Q: How can an antibody grip a site where lysines and an arginine crowd beside a nonpolar patch? Charged groups are costly to pull out of water, while nonpolar ones prefer to be covered. The target is the dinitrogenase iron-molybdenum cofactor biosynthesis protein from a Spirochaetota bacterium.

Its sequence is: MNQQRNGLILAIATDDEKHFIKRHFGDARSYLIYQIDESGWKFLKKVKNNSEEEKMHADPVKARSISEILKEEGVQVLASKVFGPNIKRMIKKFACILVHEETIELGLDNLKLNYSVILERWKQGSERKPLKV

The starting antibody Fv is: VH: EVQLVQSGAEVKKPGSSVKVSCKASGYTFTLLAIHWVRQAPGQSLEWIGYIALFSGQPDYNQKFKNRATLTVDNPTNTAYMELSSLRSEDTAFYYCVNDDDHLTYWGQGTLVTVSS VL: DIQLTQSPSTLSASVGDRVTITCRASESLSEDGEELLTWFQQKPGKAPKLLMYAASNLASGVPSRFSGSGSGTEFTLTISSLQPDDFATYYCQQDLSDFLSFGQGTKVEVK

Here is the predicted structure of the unmutated complex.
């Protein structure tokens, strides 16, 4: 069975697991990974942003960006209140969705309601534009 | 074909402010970001900040966070950099540069001279 | 912040020389198999000009005597046979972070 047709894997940047950060996406303390479709969402896991620990103890050649980590987790969609200039590369890898909600729960409700548009944006591939919902 | 045209040179006194404009021509402001970079005479390039056109929010090098203000006027395709509380060490060429895929298009530079 | 250190700071050379400029990053610039380092050329009184991107790709209109290499934290810009037009200052710039950073520059001047 092709289960991938029925959902998208989504990452949300957060410091407190309740609110979207108001800083650029890469600076959050953690990332919450969800599976989402038109009927709802399911929390999958939390990914800690350990970039400072990696810089302190890791060979600099081996440090990974948060973008690489999220891609390895199978993330397809990023949702945030803020995107910086790095969005030029993020849109080639992810569907980047600008949200206006303060809380993750309200943001997830809005993302669910816009699922079909988000799915179409994901399918556009490397030429996709960012989307406001 | 794309050009970023900046406002002319400015001479300012310490403690005053300057506002440099950067007008895009050749297409509308569909750019993802505009950065501002300065260079004191004979010195290296120093990043001031960006304004992300998609999300509408600026962000700054910590050094400039309390003195710089980056804005965009979409109807005129013009970005602005305002720097307040000027000091002699702010004497530099100020450049705007687009960030769409690569930093390809640079403004011609604006010399700001701060002298007592 | 990602710090970039160029060497040498100044290089004296003659037309026809092979010139090599090094840029070292404080952390890896690799992302998805791409090396996110950019090179600029700047002449006095002019804005910087994009020379190379993704470590090794020539920007439009840049002569093939320019080449770039490197990965992770170590990068080089090479001019295979220096021409009069190549006397300039060269900057590396990291393209990984939203917050731009530049190397301190390498001035290539006539011997």
């Amino acid at each position: 069975m092709n289960q991938q047709r029925n959902g998208l894997i989504l990452a949300i940047a957060t410091d407190d697991e309740k609110h979207f950060i108001k800083r650029h996406f890469g600076d959050a303390r953690s990332y919450l990974i969800y599976q989402i479709d038109e009927s709802g969402w399911k929390f999958l896991k939390k990914v800690k942003n350990n970039s400072e620990e990696e810089k302190m103890h890791a060979d600099p050649v081996k440090a990974r960006s948060i973008s690489e980590i999220l891609k390895e987790e199978g993330v397809q969609v990023l949702a945030s209140k803020v995107f910086g200039p790095n969005i030029k590369r993020m849109i080639k890898k992810f569907a980047c969705i600008l949200v206006h909600e303060e809380t993750i729960e309200l943001g997830l409700d809005n993302l669910k309601l816009n699922y079909s548009v988000i799915l179409e944006r994901w399918k556009q591939g490397s030429e996709r534009k960012p989307l406001k919902v | 074909e794309v050009q970023l045209v900046q406002s002319g040179a400015e001479v300012k006194k310490p403690g005053s402010s300057v506002k440099v404009s950067c007008k895009a021509s050749g297409y509308t402001f569909t750019l993802l970001a505009i950065h501002w970079v300065r260079q004191a005479p004979g010195q290296s390039l120093e990043w001031i900040g960006y304004i992300a056109l998609f999300s509408g929010q600026p962000d700054y090098n910590q050094k400039f966070k309390n003195r710089a203000t980056l804005t965009v006027d979409n109807p005129t395709n013009t970005a602005y950099m305002e720097l307040s509380s000027l000091r002699s060490e702010d004497t530099a060429f100020y450049y705007c540069v687009n960030d769409d895929d690569h930093l390809t298009y640079w403004g011609q530079g604006t010399l700001v001279t701060v002298s007592s | 912040d990602i710090q970039l250190t160029q060497s040498p700071s100044t290089l004296s050379a003659s037309v026809g020389d092979r010139v090599t400029i090094t840029c070292r990053a404080s952390e890896s610039l690799s992302e998805d198999g791409e090396e996110l380092l950019t090179w600029f050329q700047q002449k006095p009184g002019k804005a910087p000009k994009l020379l190379m991107y993704a470590a090794s790709n020539l920007a439009s209109g840049v002569p093939s005597r320019f080449s770039g290499s490197g990965s992770g934290t170590e990068f080089t810009l090479t001019i295979s046979s220096l021409q009069p037009d190549d006397f300039a200052t060269y900057y590396c710039q990291q393209d990984l972070s939203d917050f731009l950073s530049f190397g301190q520059g390498t001035k290539v001047e006539v011997k």

A: Every structure and binding change here is a computational prediction, not an observation. H: and L: mark the binder's heavy and light chains, each numbered sequentially; residues without these prefixes belong to the target.

Q: L:E31 hydrogen-bonds to S65 and forms salt bridges with R89 and K93, while L:F99 rests against H24. What happens to binding with L:E31S and L:F99S together?

A: Binding probably stays level, so the start remains the reference, our best design so far. The pose shifts, L:S31 grazes S65, and L:S99 has no lasting contact. L:D32 picks up a hydrogen bond to S65, perhaps compensating.

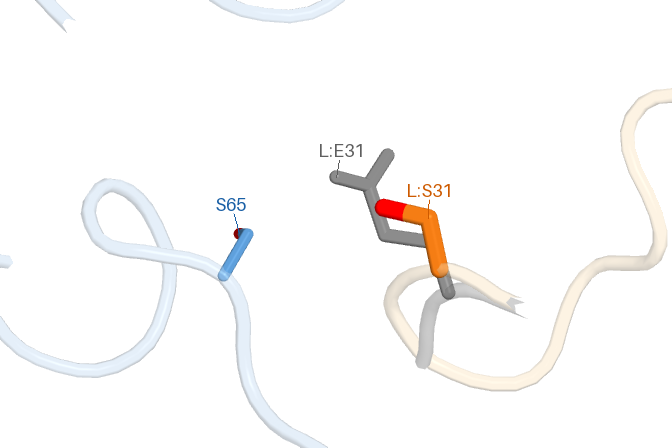
L:E31S near S65, with the old binder overlaid on the new pose, the old side chain gray, the new orange and the target blue. In every panel, a dashed line is a polar contact in that particular model; the text follows the consensus of the predictions, so the two can differ.

Q: H:S55 hydrogen-bonds to the backbone of F83. Does H:S55M reduce affinity?

A: Yes, predicted affinity decreases. Methionine lies against F83 and L98, but H:A33 loses P85 and H:F54 stops packing against K132. The previous variant sheds the same hydrogen bond without an overall cost, so bulk may be the trouble.

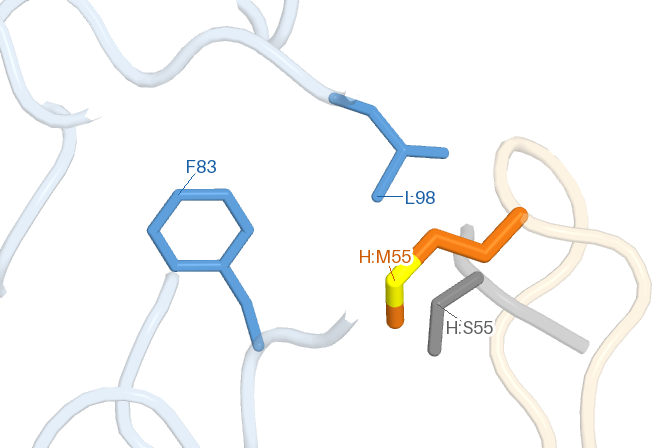
H:S55M beside target F83 and L98.

Q: H:D100 brushes K88; L:D98 covers G84, P85 and N86, hydrogen-bonding to the N86 backbone. Would H:D100P with L:D98T hurt binding?

A: Yes, the pair is predicted to hurt. Proline still brushes K88, while threonine keeps only P85. Either the lost backbone bond or a stiffened heavy-chain loop could be responsible.

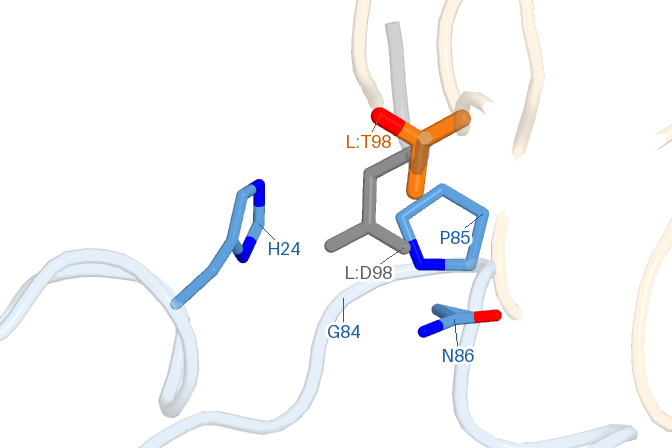
L:D98T with target H24, G84, P85 and N86.

Q: H:L31, in CDR-H1, has no consistent target contact. Verdict on H:L31E?

A: Beneficial, by prediction, and it becomes the reference. Glutamate finds no steady partner either. Elsewhere, H:L32 reaches P130, H:Y50 hydrogen-bonds to H24, H:F54 trades K132 for F83, and H:S55 loses its backbone bond. Long-range attraction to this basic site may help, but no direct contact explains the gain.

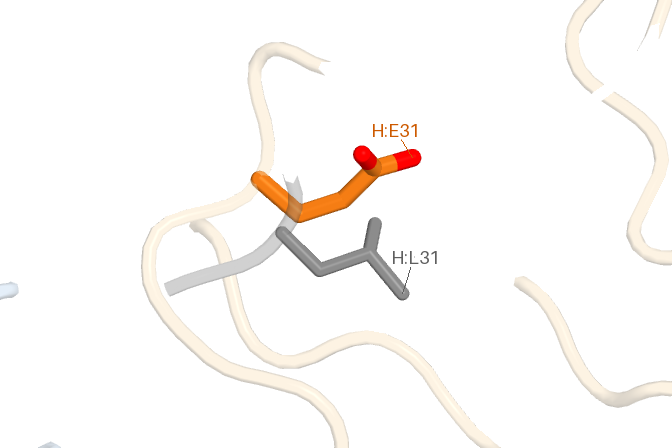
H:L31E, with no target residue close enough to draw.

Q: H:F54 nestles against F83, I87, L98 and P130. What happens to binding with H:F54K?

A: Predicted binding deteriorates sharply, and the variant cannot be placed reliably on the target. A flexible, charged chain is presumably a poor substitute for a ring on this nonpolar patch, especially amid so much positive charge.

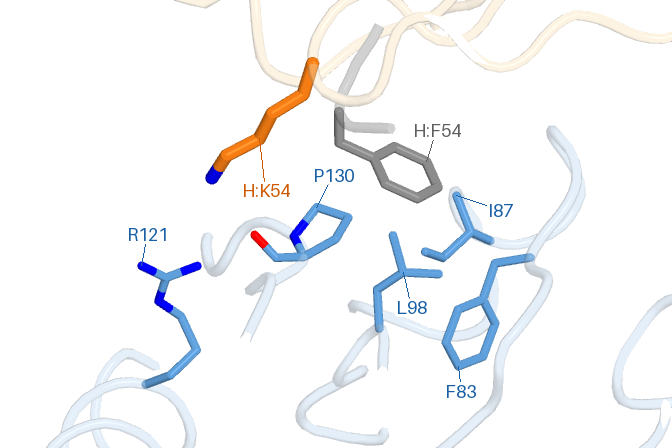
H:F54K overlaid on the earlier pose, with target F83, I87, L98, R121 and P130.

Q: H:D101 makes a backbone hydrogen bond to K88 and a salt bridge with K92. Does H:D101L reduce affinity?

A: Yes, affinity is expected to fall. Leucine leans on K88 but cannot pair with K92's charge, a plausible cause. Among other shifts, H:E31 gains a salt bridge with K129, apparently too little to compensate.

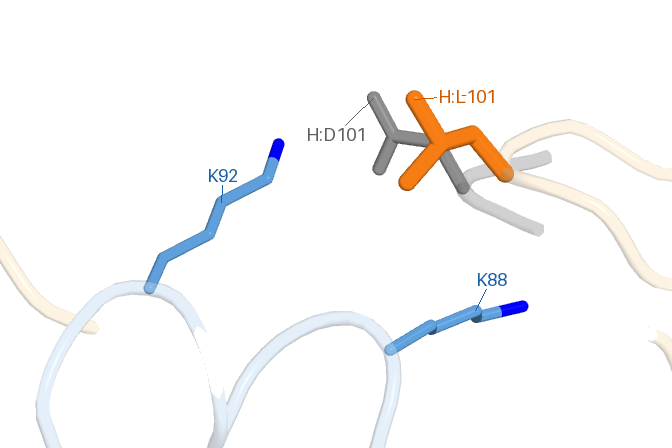
H:D101L beside target K88 and K92.

Q: L:D98 now touches H24, G84, P85 and N86, hydrogen-bonding to H24, N86 and the N86 backbone. Would L:D98N hurt binding?

A: No, the prediction shows no real effect, and the reference keeps aspartate. Similarly shaped asparagine preserves the packing and the backbone bond, suggesting that geometry matters more than charge here.

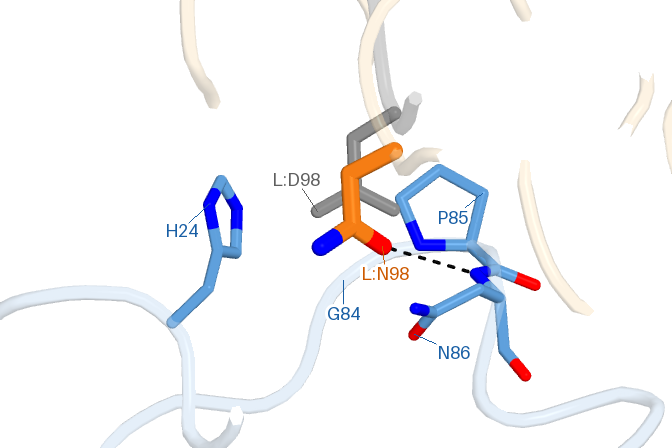
L:D98N among target H24, G84, P85 and N86.

Q: L:D32 hydrogen-bonds to S65 and pairs with K93, but sits near the like-charged E68. Verdict on L:D32A?

A: Strongly detrimental, as modelled. Alanine touches E68 and makes a backbone hydrogen bond to it. Losing the carboxylate's two partners probably far outweighs any relief from repulsion.

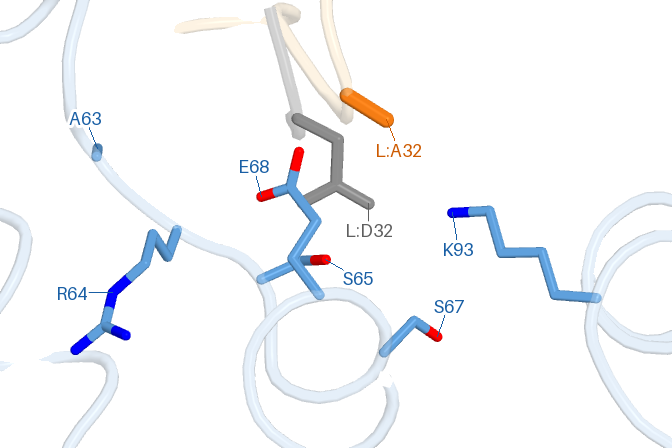
L:D32A with target S65, S67, E68 and K93.

Q: Its neighbour L:G33 makes no regular contact. What happens to binding with L:G33W?

A: Binding is predicted to deteriorate. Tryptophan only skims E68, so the contacts explain little. The loop may need glycine's backbone freedom.

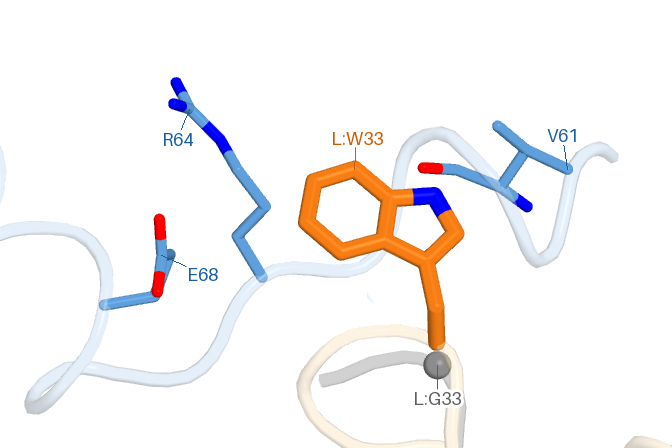
L:G33W near target V61, R64 and E68.

Q: H:A52, in CDR-H2, just reaches F83. Does H:A52L reduce affinity?

A: No, computed affinity increases, and the edit joins H:L31E in the reference. Leucine spreads across F83, G84 and P85, probably filling space that alanine leaves open. H:F54 gives up F83 but regains a backbone bond to K132, and H:A33 loses P85.

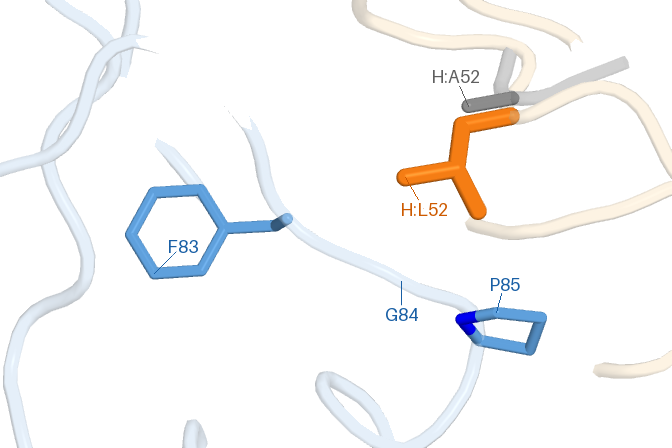
H:A52L beside target F83, G84 and P85.

Q: L:L36 lies against R89, and L:D98 still holds H24 and the stretch from G84 to N86. Would L:L36Y with L:D98S hurt binding?

A: Yes, that is expected to hurt. Tyrosine stays on R89, though L:E31 loses its salt bridge there. Serine bonds to H24 and touches P85 but, like threonine, misses the N86 backbone. That loss is suggestive, although neither edit is isolated.

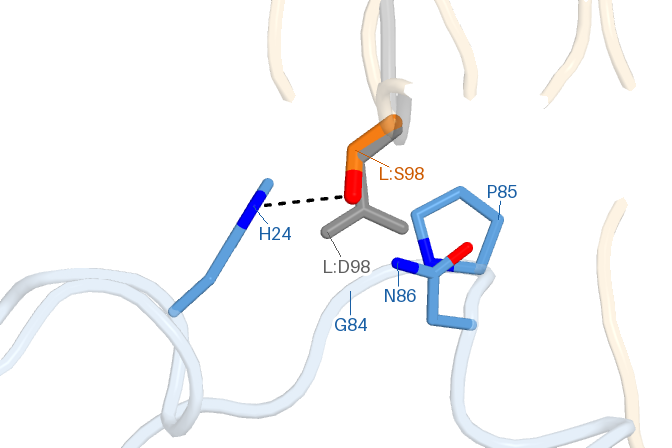
L:D98S with target H24, G84, P85 and N86.

Q: H:L52 covers F83, G84 and P85. Verdict on H:L52Y?

A: Very detrimental, in the prediction. Tyrosine leaves all three for I87, which H:F54 loses. The space seems to suit leucine, with alanine too small and tyrosine too large or rigid.

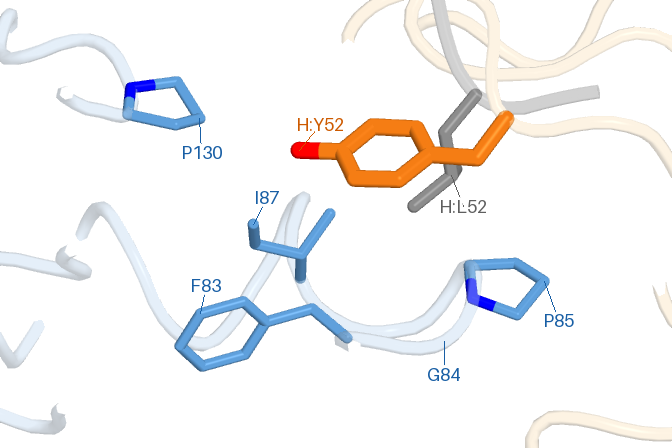
H:L52Y among target F83, G84, P85, I87 and P130.

Q: H:Y50 touches P85 and H24, hydrogen-bonding to the latter. What happens to binding with H:Y50Q?

A: Modelled binding weakens. Glutamine keeps only P85, while H:H35 loses P85 and H:L52 loses F83 and G84. The ring may both engage the histidine and support its neighbours.

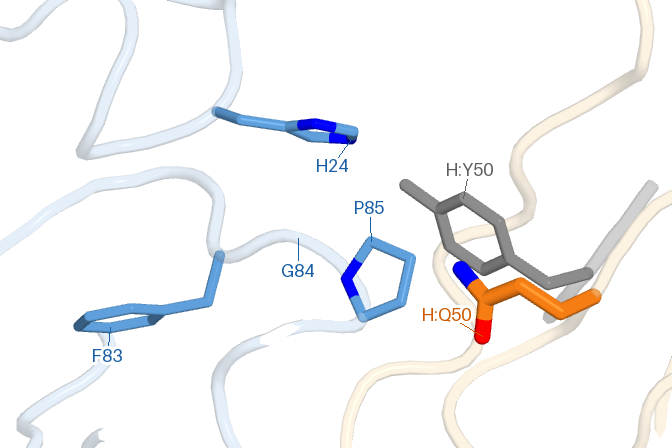
H:Y50Q with target H24, F83, G84 and P85.

Q: H:L32 rests on K88. Does H:L32Q reduce affinity?

A: No, predicted affinity holds steady, and the reference stands. Glutamine makes no persistent contact, while H:L52 takes over I87 from H:F54. The lost K88 packing appears dispensable, or is offset by small gains at G84 and P85.

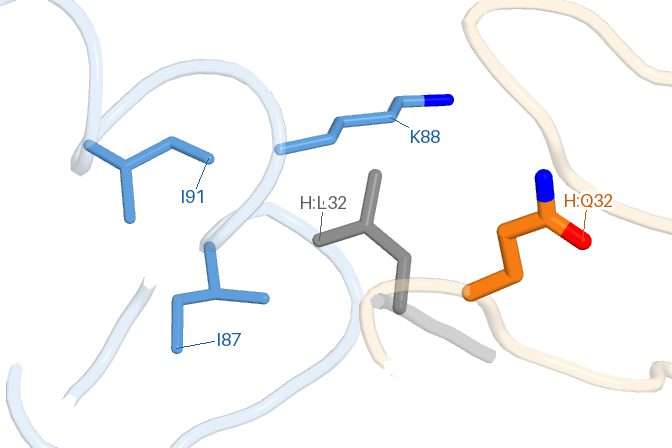
H:L32Q near target I87, K88 and I91.

Q: L:S30 has no stable contact, whereas L:D98 spans H24 and G84 to N86. Would L:S30Y with L:D98N hurt binding?

A: No, they are actually predicted to help, and both enter the reference. Tyrosine grazes V61; asparagine keeps the packing and the N86 backbone bond but drops the hydrogen bond to H24. L:D98N alone is neutral in an earlier reference, which hints at tyrosine or the combination, but so faint a contact hardly explains the gain.

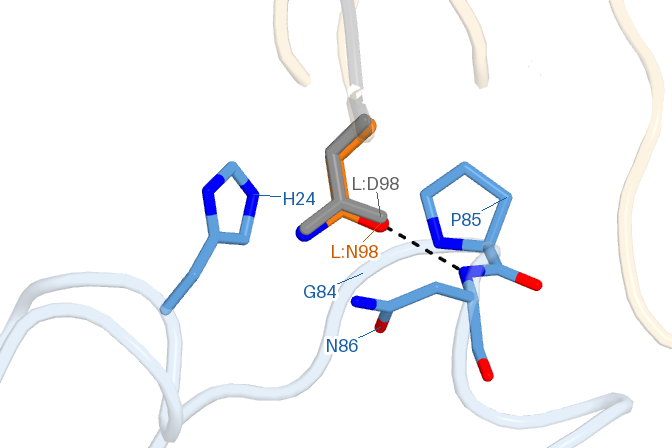
L:D98N beside target H24, G84, P85 and N86.

Q: L:L36 presses against R89, and L:L96 makes a backbone hydrogen bond to it. Verdict on L:L36W with L:L96Y?

A: Neutral, as computed, so neither is kept. Tryptophan touches K88 and R89, and tyrosine adds a hydrogen bond to K55. L:D95 loses its salt bridge with R89, possibly cancelling those gains, while the S65 bond passes from L:D32 to L:E31.

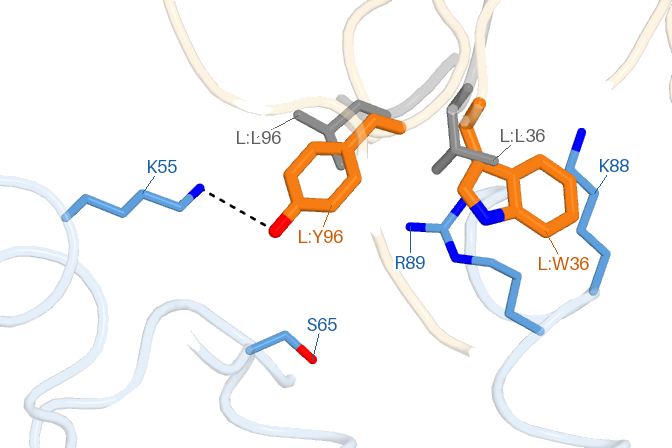
L:L96Y and L:L36W with target K55, S65, K88 and R89.

Q: L:D95 forms salt bridges with K88 and R89 and a backbone bond to R89, which L:L36 also touches. What happens to binding with L:L36G and L:D95G?

A: Binding is expected to deteriorate. Both glycines scarcely reach R89, and L:E31 loses its salt bridge there too. Lost charge pairing, lost packing and looser loops could each contribute.

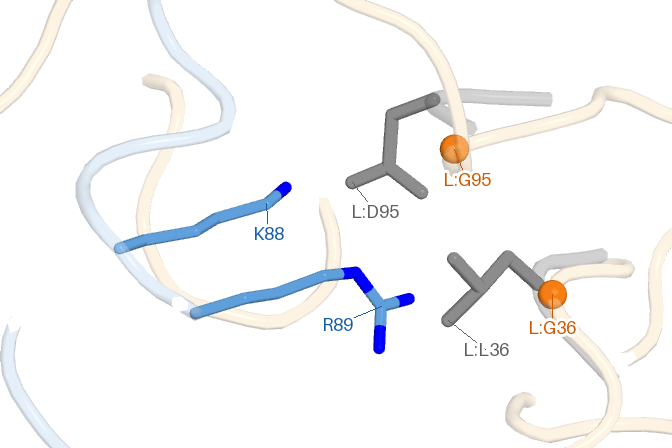
L:D95G and L:L36G beside target K88 and R89.

Q: Which design comes out best?

A: The one carrying H:L31E, H:A52L, L:S30Y and L:D98N. It is predicted to bind far better than the start, with a confidently modelled interface.

Its sequence is: VH: EVQLVQSGAEVKKPGSSVKVSCKASGYTFTELAIHWVRQAPGQSLEWIGYILLFSGQPDYNQKFKNRATLTVDNPTNTAYMELSSLRSEDTAFYYCVNDDDHLTYWGQGTLVTVSS VL: DIQLTQSPSTLSASVGDRVTITCRASESLYEDGEELLTWFQQKPGKAPKLLMYAASNLASGVPSRFSGSGSGTEFTLTISSLQPDDFATYYCQQDLSNFLSFGQGTKVEVK

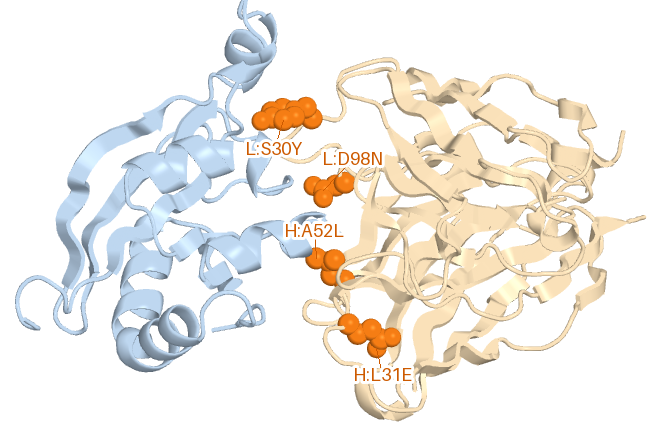
The final complex, with the target pale blue, the binder pale orange and side chains that differ from the start as orange spheres.

Q: So what does this target want from a binder?

A: The predictions favor well-fitted nonpolar cover flanked by acids. CDR-H2 supplies the cover: phenylalanine at H:54 on I87, L98 and P130, a medium aliphatic chain at H:52 over F83 to P85, and tyrosine at H:50 linking P85 and H24.

They also favor carboxylates at L:32 for K93 and H:101 for K92. H:D99 and L:D95 pair with K88, and L:D95 with R89 too, though no variant isolates either. At L:98, aspartate or asparagine reaches the N86 backbone. Glutamate at H:31 helps without steady contact, and tyrosine at L:30 may contribute.

The predictions argue against lysine at H:54, bulky replacements such as H:L52Y, H:S55M and L:G33W, and stripping the acids from L:32 or H:101. Extra contacts alone promise little, since a larger side chain can cost its neighbours theirs.